What a nanobody needs to bind a THAP4-like beta-barrel

The target is a bacterial THAP4-like heme-binding beta-barrel domain-containing protein.

Target sequence: MAHTFLLEPGRWAMQGNWLERNGMPISVKGMTLVAWNRDNWFTMATKLIFPGSDRSEISLQYKGRLHEGERQYTFLLQHNILGQVEGEGWIGLDTIVQRYWVIGDRQRRSGFETLHRISEDRYYLSSGILAGHFLTNTMEVSLERQST

Starting nanobody, numbered sequentially along the chain: QVQLVESGGGVVQPGRSLRLSCAASGSVGELFGMGWYRQAPGKQRELVASIFVYIRYKNYADSVKGRFTISRDNSKNTMYLQMNSLKPEDTAVYYCYAMGFIEDEDNQLGADDYWGQGTQVTVSS

Backbone model:
């Protein structure tokens, strides 16, 4: 079955937990919007909020490209916390795996995400952000496709 | 919430030009994309042109490519549709459209569509 997340225009509700080295899991909710242009370009935007917390929201804005017939896509990402980010992803059989790195960053921050397809309308995401060689946080969320 | 107000419609002769405007107000910093749709009598509403807030890419329906140009003034949260070389088949009500993020009172994060009331464009001799 072909992937629906990213590869089709859509709206995806996100819910789960943000984890840091210490402390209780932090509830997170999000929304991802995906749109495509004709020339194999996509744009994607994600907003994450932390209900019941005074934590600032996270805003992600992607501009990327997937060449016809290839599994690799590349992107630039404007991350309101990390700044300018670039990365790549690979579209697997049941997964989409991506990694990214902050451009020109003295802290050498980077990250990774793995999405697992559960159904046409559901994915599970596991991700982490690193500073140098050490994780600073992970996140685990379910994604559910929304009706338009 | 976002409110959209169109202007610039009217009656023109074939071959002439019109410029439609769409002013967005409210929570405009939450927008993901904007566009123009049109609906002629007896036809389904169709996308004419679209633009995304964070990417410079613009999409056009095949029937208007080369004649219409969509643009956005970031400083005024206003979107435009420049319509050149108008044809009778361009006659329709033109609607401004936007989509973006919303957050309700229960801290539920979602997405929503916003539509203007429409502006009539009539191309006739």
């Amino acid at each position: 079955m072909a992937h629906t997340f990213l590869l089709e225009p859509g709206r995806w509700a996100m819910q789960g937990n943000w984890l840091e080295r210490n402390g209780m899991p932090i509830s997170v909710k999000g929304m991802t919007l995906v749109a495509w242009n004709r020339d194999n370009w996509f744009t994607m935007a994600t907003k994450l909020i932390f209900p019941g917390s005074d934590r600032s929201e996270i805003s992600l804005q992607y501009k990327g490209r997937l060449h016809e017939g290839e599994r690799q896509y590349t992107f630039l990402l404007q991350h309101n916390i990390l700044g300018q980010v670039e990365g790549e992803g690979w579209i697997g059989l049941d997964t989409i795996v991506q990694r990214y790195w902050v451009i020109g960053d003295r802290q050498r921050r980077s990250g990774f995400e793995t999405l697992h397809r559960i159904s046409e309308d559901r994915y599970y995401l596991s991700s982490g952000i690193l500073a140098g060689h050490f994780l600073t946080n992970t996140m685990e969320v379910s994604l559910e496709r929304q009706s338009t | 919430q976002v409110q959209l107000v169109e202007s610039g419609g009217g009656v023109v002769q074939p071959g002439r030009s019109l410029r439609l405007s769409c002013a967005a107000s409210g929570s405009v910093g939450e927008l993901f994309g904007m566009g123009w749709y049109r609906q002629a009598p007896g036809k389904q509403r169709e996308l004419v042109a679209s633009i995304f807030v964070y990417i410079r890419y613009k999409n056009y329906a095949d029937s208007v490519k080369g004649r219409f140009t969509i643009s956005r003034d970031n400083s005024k949260n206003t979107m435009y549709l420049q319509m050149n070389s108008l044809k009778p088949e361009d006659t329709a009500v033109y609607y401004c459209y936007a989509m973006g993020f919303i957050e309700d009172e229960d801290n539920q994060l979602g997405a929503d569509d916003y539509w203007g009331q429409g502006t009539q464009v009539t191309v006739s001799s």

Every structure and outcome here comes from computed predictions of the interface, not from measurements of binding.

Does Phe32Tyr + Leu109Ile help or hurt predicted binding? The nanobody's Phe32, in CDR1, rests on the target's Leu33, Val34, Ala35, Thr43, Met44 and Ala45. Its Leu109, in CDR3, lies against the target's Gly30, Met31, Lys47 and Ile49.

Result: It hurts badly, and the starting design stays. The variant has no reliable binding pose. Tyrosine adds a hydroxyl at a largely nonpolar patch and isoleucine branches closer to the backbone, but either swap could be responsible.

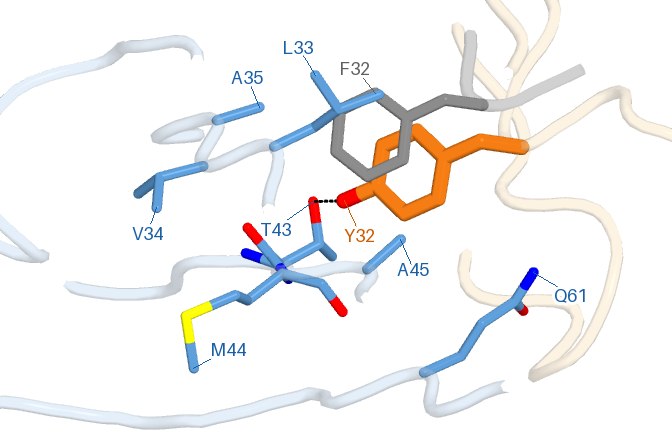
Phe32Tyr beside target Leu33, Ala35, Thr43 and Ala45, with the old side chain gray, the new one orange and target residues blue. The close-ups each come from a single predicted structure, whose polar contacts are dashed; the text counts only contacts that most of the models share.

Briefly, what does Tyr57Thr + Leu109Arg do to modelled binding? Tyr57, in CDR2, touches the target's Asn37 and Trp41, while Leu109 covers the patch around target Met31.

Result: It impairs it severely, and both swaps are dropped. Again no dependable pose emerges. Threonine gives up an aromatic ring, and arginine brings positive charge near target Lys47. Either could plausibly be costly.

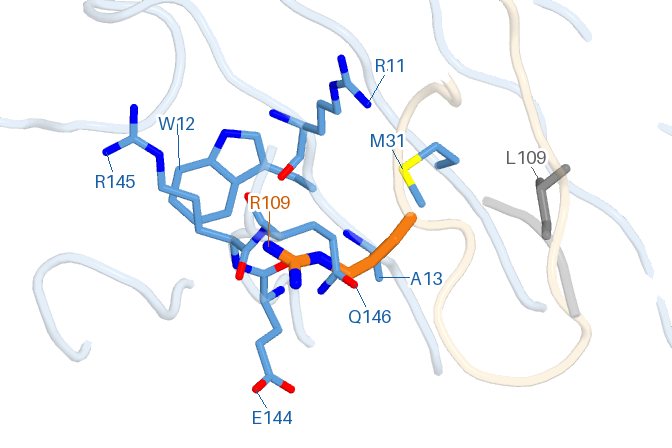
Leu109Arg, laid onto the earlier design's pose, with target Arg11, Trp12, Met31 and Gln146.

Is the Phe32Asn variant predicted to bind less well than the best design so far? Phe32 spreads its ring across the target strands carrying Leu33 and Ala45.

Result: Yes, far less well, so Phe32 stays. This swap alone leaves the nanobody without a convincing pose. A small polar amide probably cannot replace the broad nonpolar face of the ring.

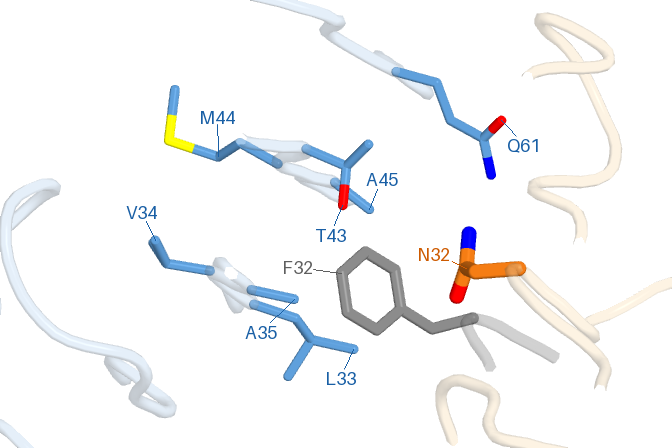
Phe32Asn with target Leu33, Ala35, Thr43 and Ala45.

What is the expected binding outcome of Leu109Val? Leu109 reaches the target's Gly30, Met31, Lys47 and Ile49.

Result: Probably improved binding, and this becomes the best design so far. Val109 keeps the first three contacts but no longer reaches Ile49. Nanobody Asn107 now meets target Pro51, while Gln108 loses its hydrogen bond to target Lys29 and Ala111 leaves target Met31. The contacts do not clearly explain the gain, though a shorter nonpolar side chain may let CDR3 settle more comfortably.

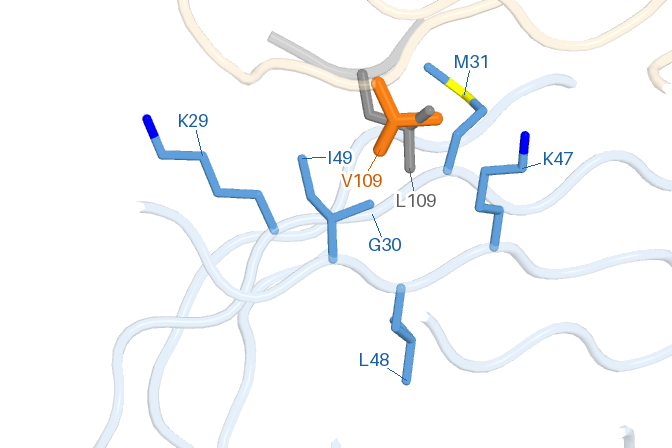
Leu109Val with target Gly30, Met31, Lys47 and Ile49.

Does Phe32Met help or hurt in the prediction? The ring being replaced covers the target patch that includes Leu33, Ala35, Thr43 and Ala45.

Result: It hurts a great deal and is discarded. Of that patch, Met32 keeps only Leu33 and Ala45. The nanobody shifts, with positions 32, 54 and 55 forming backbone hydrogen bonds to target Gln61, while its Phe52, Tyr57 and Met99 each lose a contact. Being nonpolar seems insufficient here, and the flat shape of phenylalanine probably matters too.

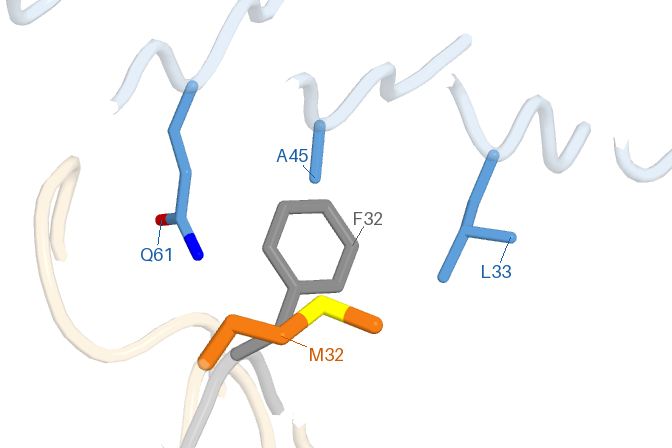
Phe32Met, with the old binder laid onto the new pose, beside target Leu33, Ala45 and Gln61.

In short, how does Asn107Asp affect computed binding? Asn107, in CDR3, leans on Pro51 in a target loop.

Result: No real effect, so the Leu109Val design remains the best so far. Asp107 touches the same proline. The two side chains are nearly the same shape, and the new charge finds no partner.

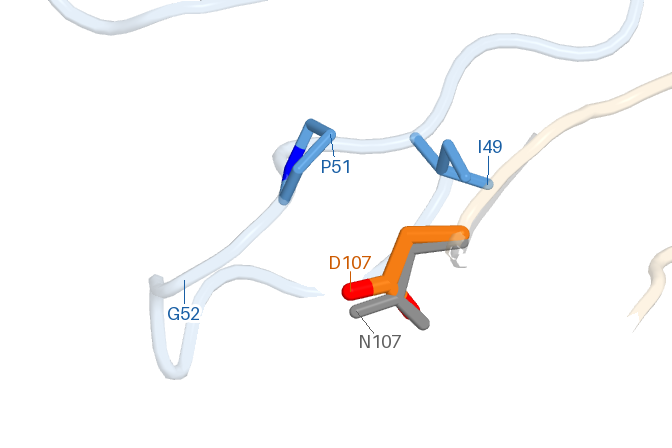
Asn107Asp with target Ile49, Pro51 and Gly52.

Is the Tyr57Ala + Glu103Ile variant expected to bind less well than the best design so far? Tyr57 now contacts the target's Asn37, Trp41 and Lys63. Glu103, in CDR3, sits near the like-charged target Glu57.

Result: Yes, less well, and neither swap is kept. Ile103 removes the like-charge pairing and touches target Ile49, but Ala57 loses target Asn37. Nanobody Phe32 also slips off target Val34, Ala35 and Thr43, gaining a backbone hydrogen bond to Gln61. That slip may outweigh any local benefit, though it cannot be pinned on one swap.

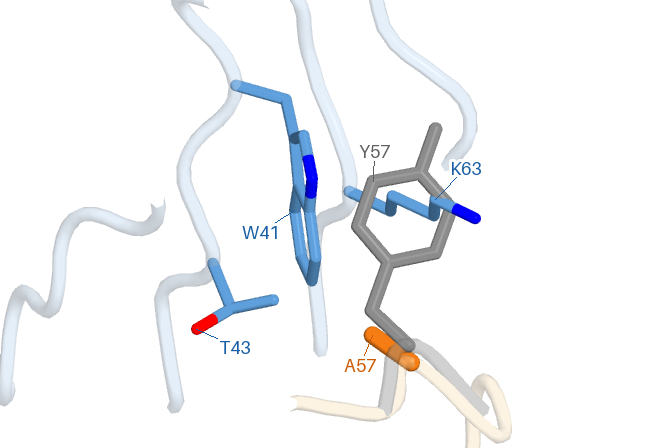
Tyr57Ala, with the old binder laid onto the new pose, beside target Trp41, Thr43 and Lys63.

What should we expect for binding from Asp113Gln? Asp113, in CDR3, forms a salt bridge with the target's Arg11.

Result: Probably diminished binding, so Asp113 stays. Neutral Gln113 makes no lasting contact with the target. Nanobody Phe32 again loses target Val34, Ala35 and Thr43 as new backbone hydrogen bonds form to Gln61. The salt bridge likely helps hold the whole nanobody in position.

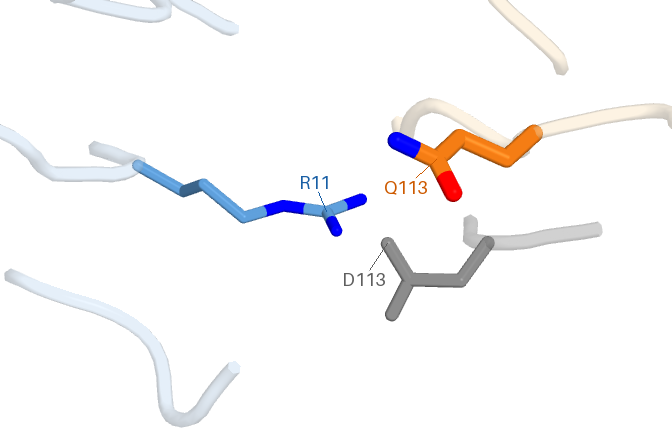
Asp113Gln with target Arg11.

Does Val109Tyr help or hurt modelled binding? Val109 sits against the target's Gly30, Met31 and Lys47.

Result: It hurts heavily, and valine is retained. No trustworthy pose is found. Since leucine is tolerated and valine does better, a large ring probably exceeds the space available.

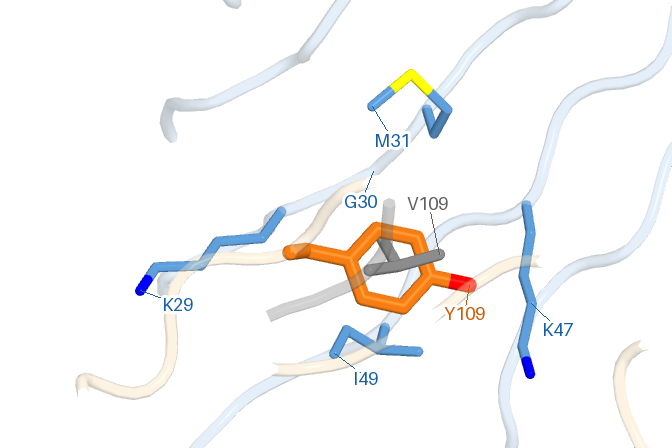
Val109Tyr with target Gly30, Met31, Lys47 and Ile49.

Briefly, what do Asn59Tyr + Val109Lys mean for predicted binding? Asn59, in CDR2, touches target Asn37, and Val109 occupies the spot between target Met31 and Lys47.

Result: They impair it sharply and are dropped. The variant has no well-defined pose. A long, charged side chain at 109 would fit the pattern of the arginine and tyrosine designs, but the added bulk at 59 could also be responsible.

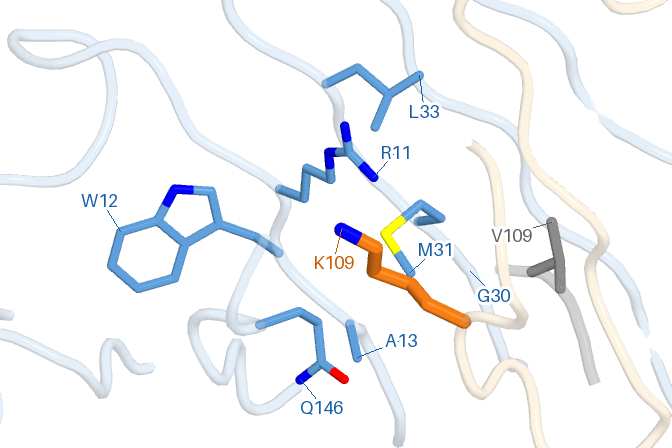
Val109Lys, laid onto the earlier design's pose, with target Arg11, Gly30, Met31 and Leu33.

Is the Asn107Asp + Gln108Asn variant predicted to bind less well than the best design so far? In CDR3, Asn107 touches target Pro51, and Gln108 rests on target Lys29 without a hydrogen bond.

Result: No, it binds better in the prediction, and both swaps carry forward. Asp107 stays on Pro51, and the shorter Asn108 hydrogen-bonds to Lys29. Nanobody Glu103 also gains a salt bridge with target Lys47 and a contact with Ile49. Because Asn107Asp alone made little difference, the gain likely comes from Asn108, by itself or in partnership with Asp107.

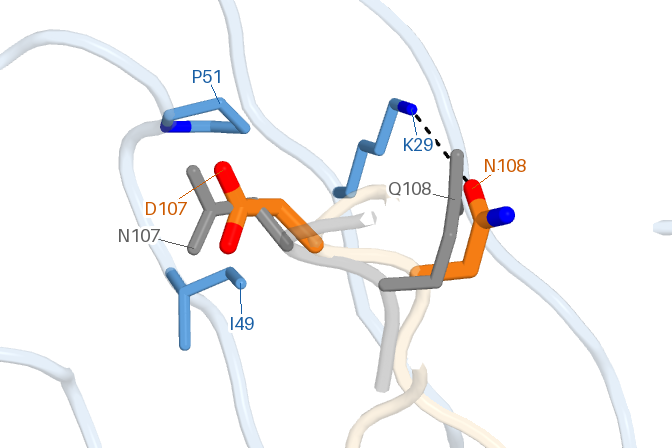
Asn107Asp + Gln108Asn with target Lys29, Ile49 and Pro51.

What is the expected binding outcome of Tyr57Phe + Asp107Asn? Tyr57 lies against the target's Asn37, Trp41 and Lys63, and Asp107 against its Pro51.

Result: Probably diminished binding, so both swaps are set aside. Asn107 keeps the proline contact, while Phe57 trades target Trp41 for Thr43. Nanobody Phe32 leaves target Ala35, Thr43 and Met44 as the pose shifts toward Gln61. The earlier indifference at 107 casts suspicion on the lost tyrosine hydroxyl, but Asp107 may matter more now that Asn108 is beside it.

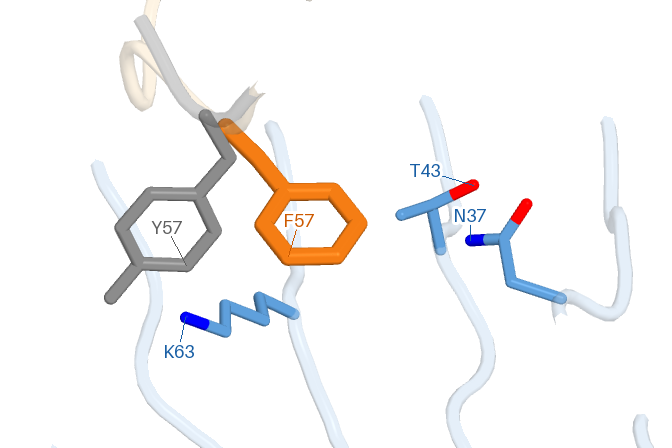
Tyr57Phe, with the old binder laid onto the new pose, beside target Asn37, Thr43 and Lys63.

Does Ile55Val + Phe101Trp help or hurt computed binding? Ile55, in CDR2, touches the target's Thr43 and Lys63. Phe101, in CDR3, covers the target's Met31, Leu33, Ala45, Thr46 and Lys47.

Result: It hurts substantially, and neither swap survives. Trp101 touches the same residues, but Val55 moves to target Gln61 and Gln78, and nanobody Phe32 again loses target Ala35, Thr43 and Met44. The larger ring may push the nanobody out of place, or the smaller valine may let it slide.

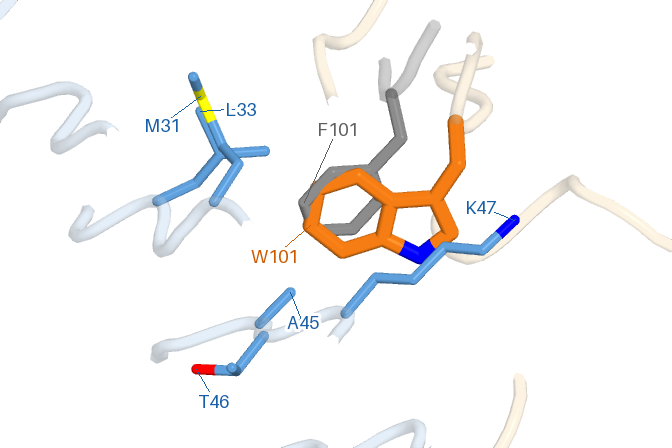
Phe101Trp with target Met31, Leu33, Ala45, Thr46 and Lys47.

In brief, how does Gly33Ile + Ile55Asn change predicted binding? The nanobody's Gly33, in CDR1, has no stable contact with the target, while Ile55 rests on target Thr43 and Lys63.

Result: It improves it, making this the best design so far. Asn55 hydrogen-bonds to Thr43, although nanobody Tyr60 loses a backbone hydrogen bond to target Arg38. Ile33 makes no steady target contact either. An amide suits the threonine's hydroxyl, and replacing glycine may stiffen the loop next to Phe32, so either swap could contribute.

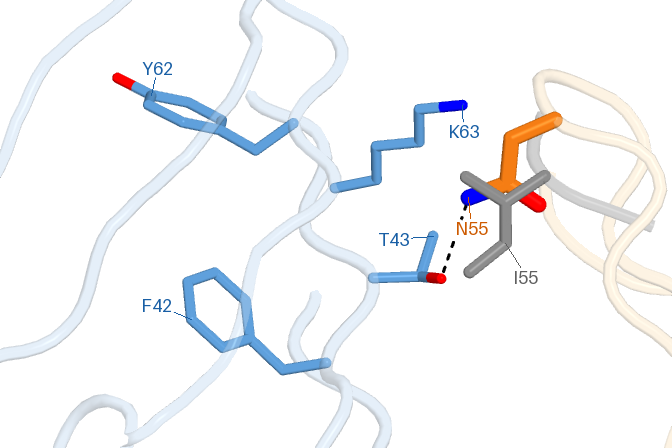
Ile55Asn with target Phe42, Thr43, Tyr62 and Lys63.

Is the Tyr54Asn + Asp107Trp variant expected to bind less well than the best design so far? Tyr54, in CDR2, lies on the target's Ala45 and Gln61, and Asp107 on its Pro51.

Result: Yes, less well, and both swaps are dropped. Asn54 hydrogen-bonds to Gln61 but loses Ala45. Trp107 adds a contact with target Ile49, while nanobody Asp106 loses its backbone hydrogen bond to target Lys29. The new contacts apparently fail to make up for the missing ring at 54, a disturbed CDR3, or both.

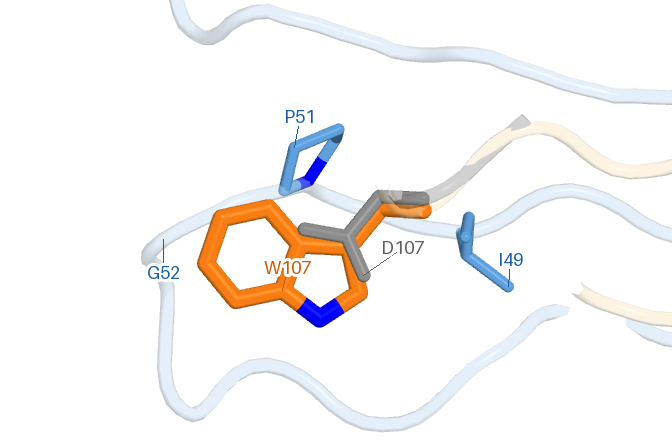
Asp107Trp with target Ile49, Pro51 and Gly52.

The best design overall carries Gly33Ile + Ile55Asn + Asn107Asp + Gln108Asn + Leu109Val. It is predicted to bind far better than the starting nanobody, with a confidently modelled interface.

Final sequence: QVQLVESGGGVVQPGRSLRLSCAASGSVGELFIMGWYRQAPGKQRELVASIFVYNRYKNYADSVKGRFTISRDNSKNTMYLQMNSLKPEDTAVYYCYAMGFIEDEDDNVGADDYWGQGTQVTVSS

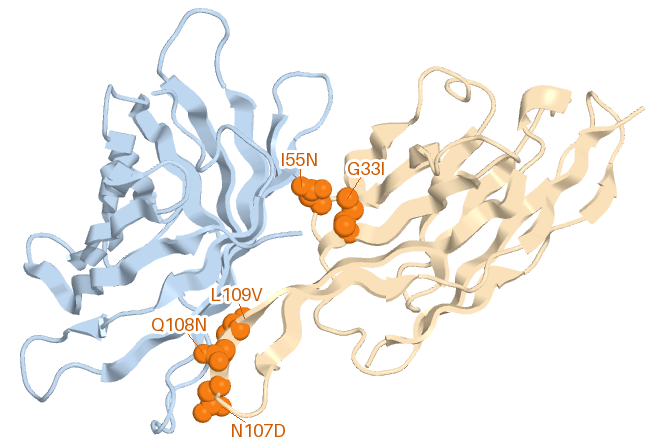
The whole final complex, with the target pale blue, the nanobody pale orange and the side chains that differ from the start as orange spheres.

So what does this target want? The predictions favor nonpolar cover for its strands: nanobody Phe32 over target Leu33, Ala35, Thr43 and Ala45, Phe101 over target Met31 through to Lys47 on the neighboring strand, and a compact valine at 109. Phe52, Tyr54 and Tyr57 extend the aromatic contact, although none of these was changed alone.

Around that core, the predictions favor matched polar partners. The nanobody's Asp113 pairs with target Arg11, its Glu30 and Glu103 with target Lys47, and its Asp62 with target Arg38, though only Asp113 was tested by itself. Asparagines at 55 and 108 offer hydrogen bonds to target Thr43 and Lys29, and both arrived in paired swaps.

The predictions argue against replacing Phe32, neutralizing Asp113, or putting a bulky or positively charged side chain at 109. They also warn against taking extra hydrogen bonds to target Gln61 as progress, since the designs that gain them while pulling Phe32 off its patch are all predicted to bind less well.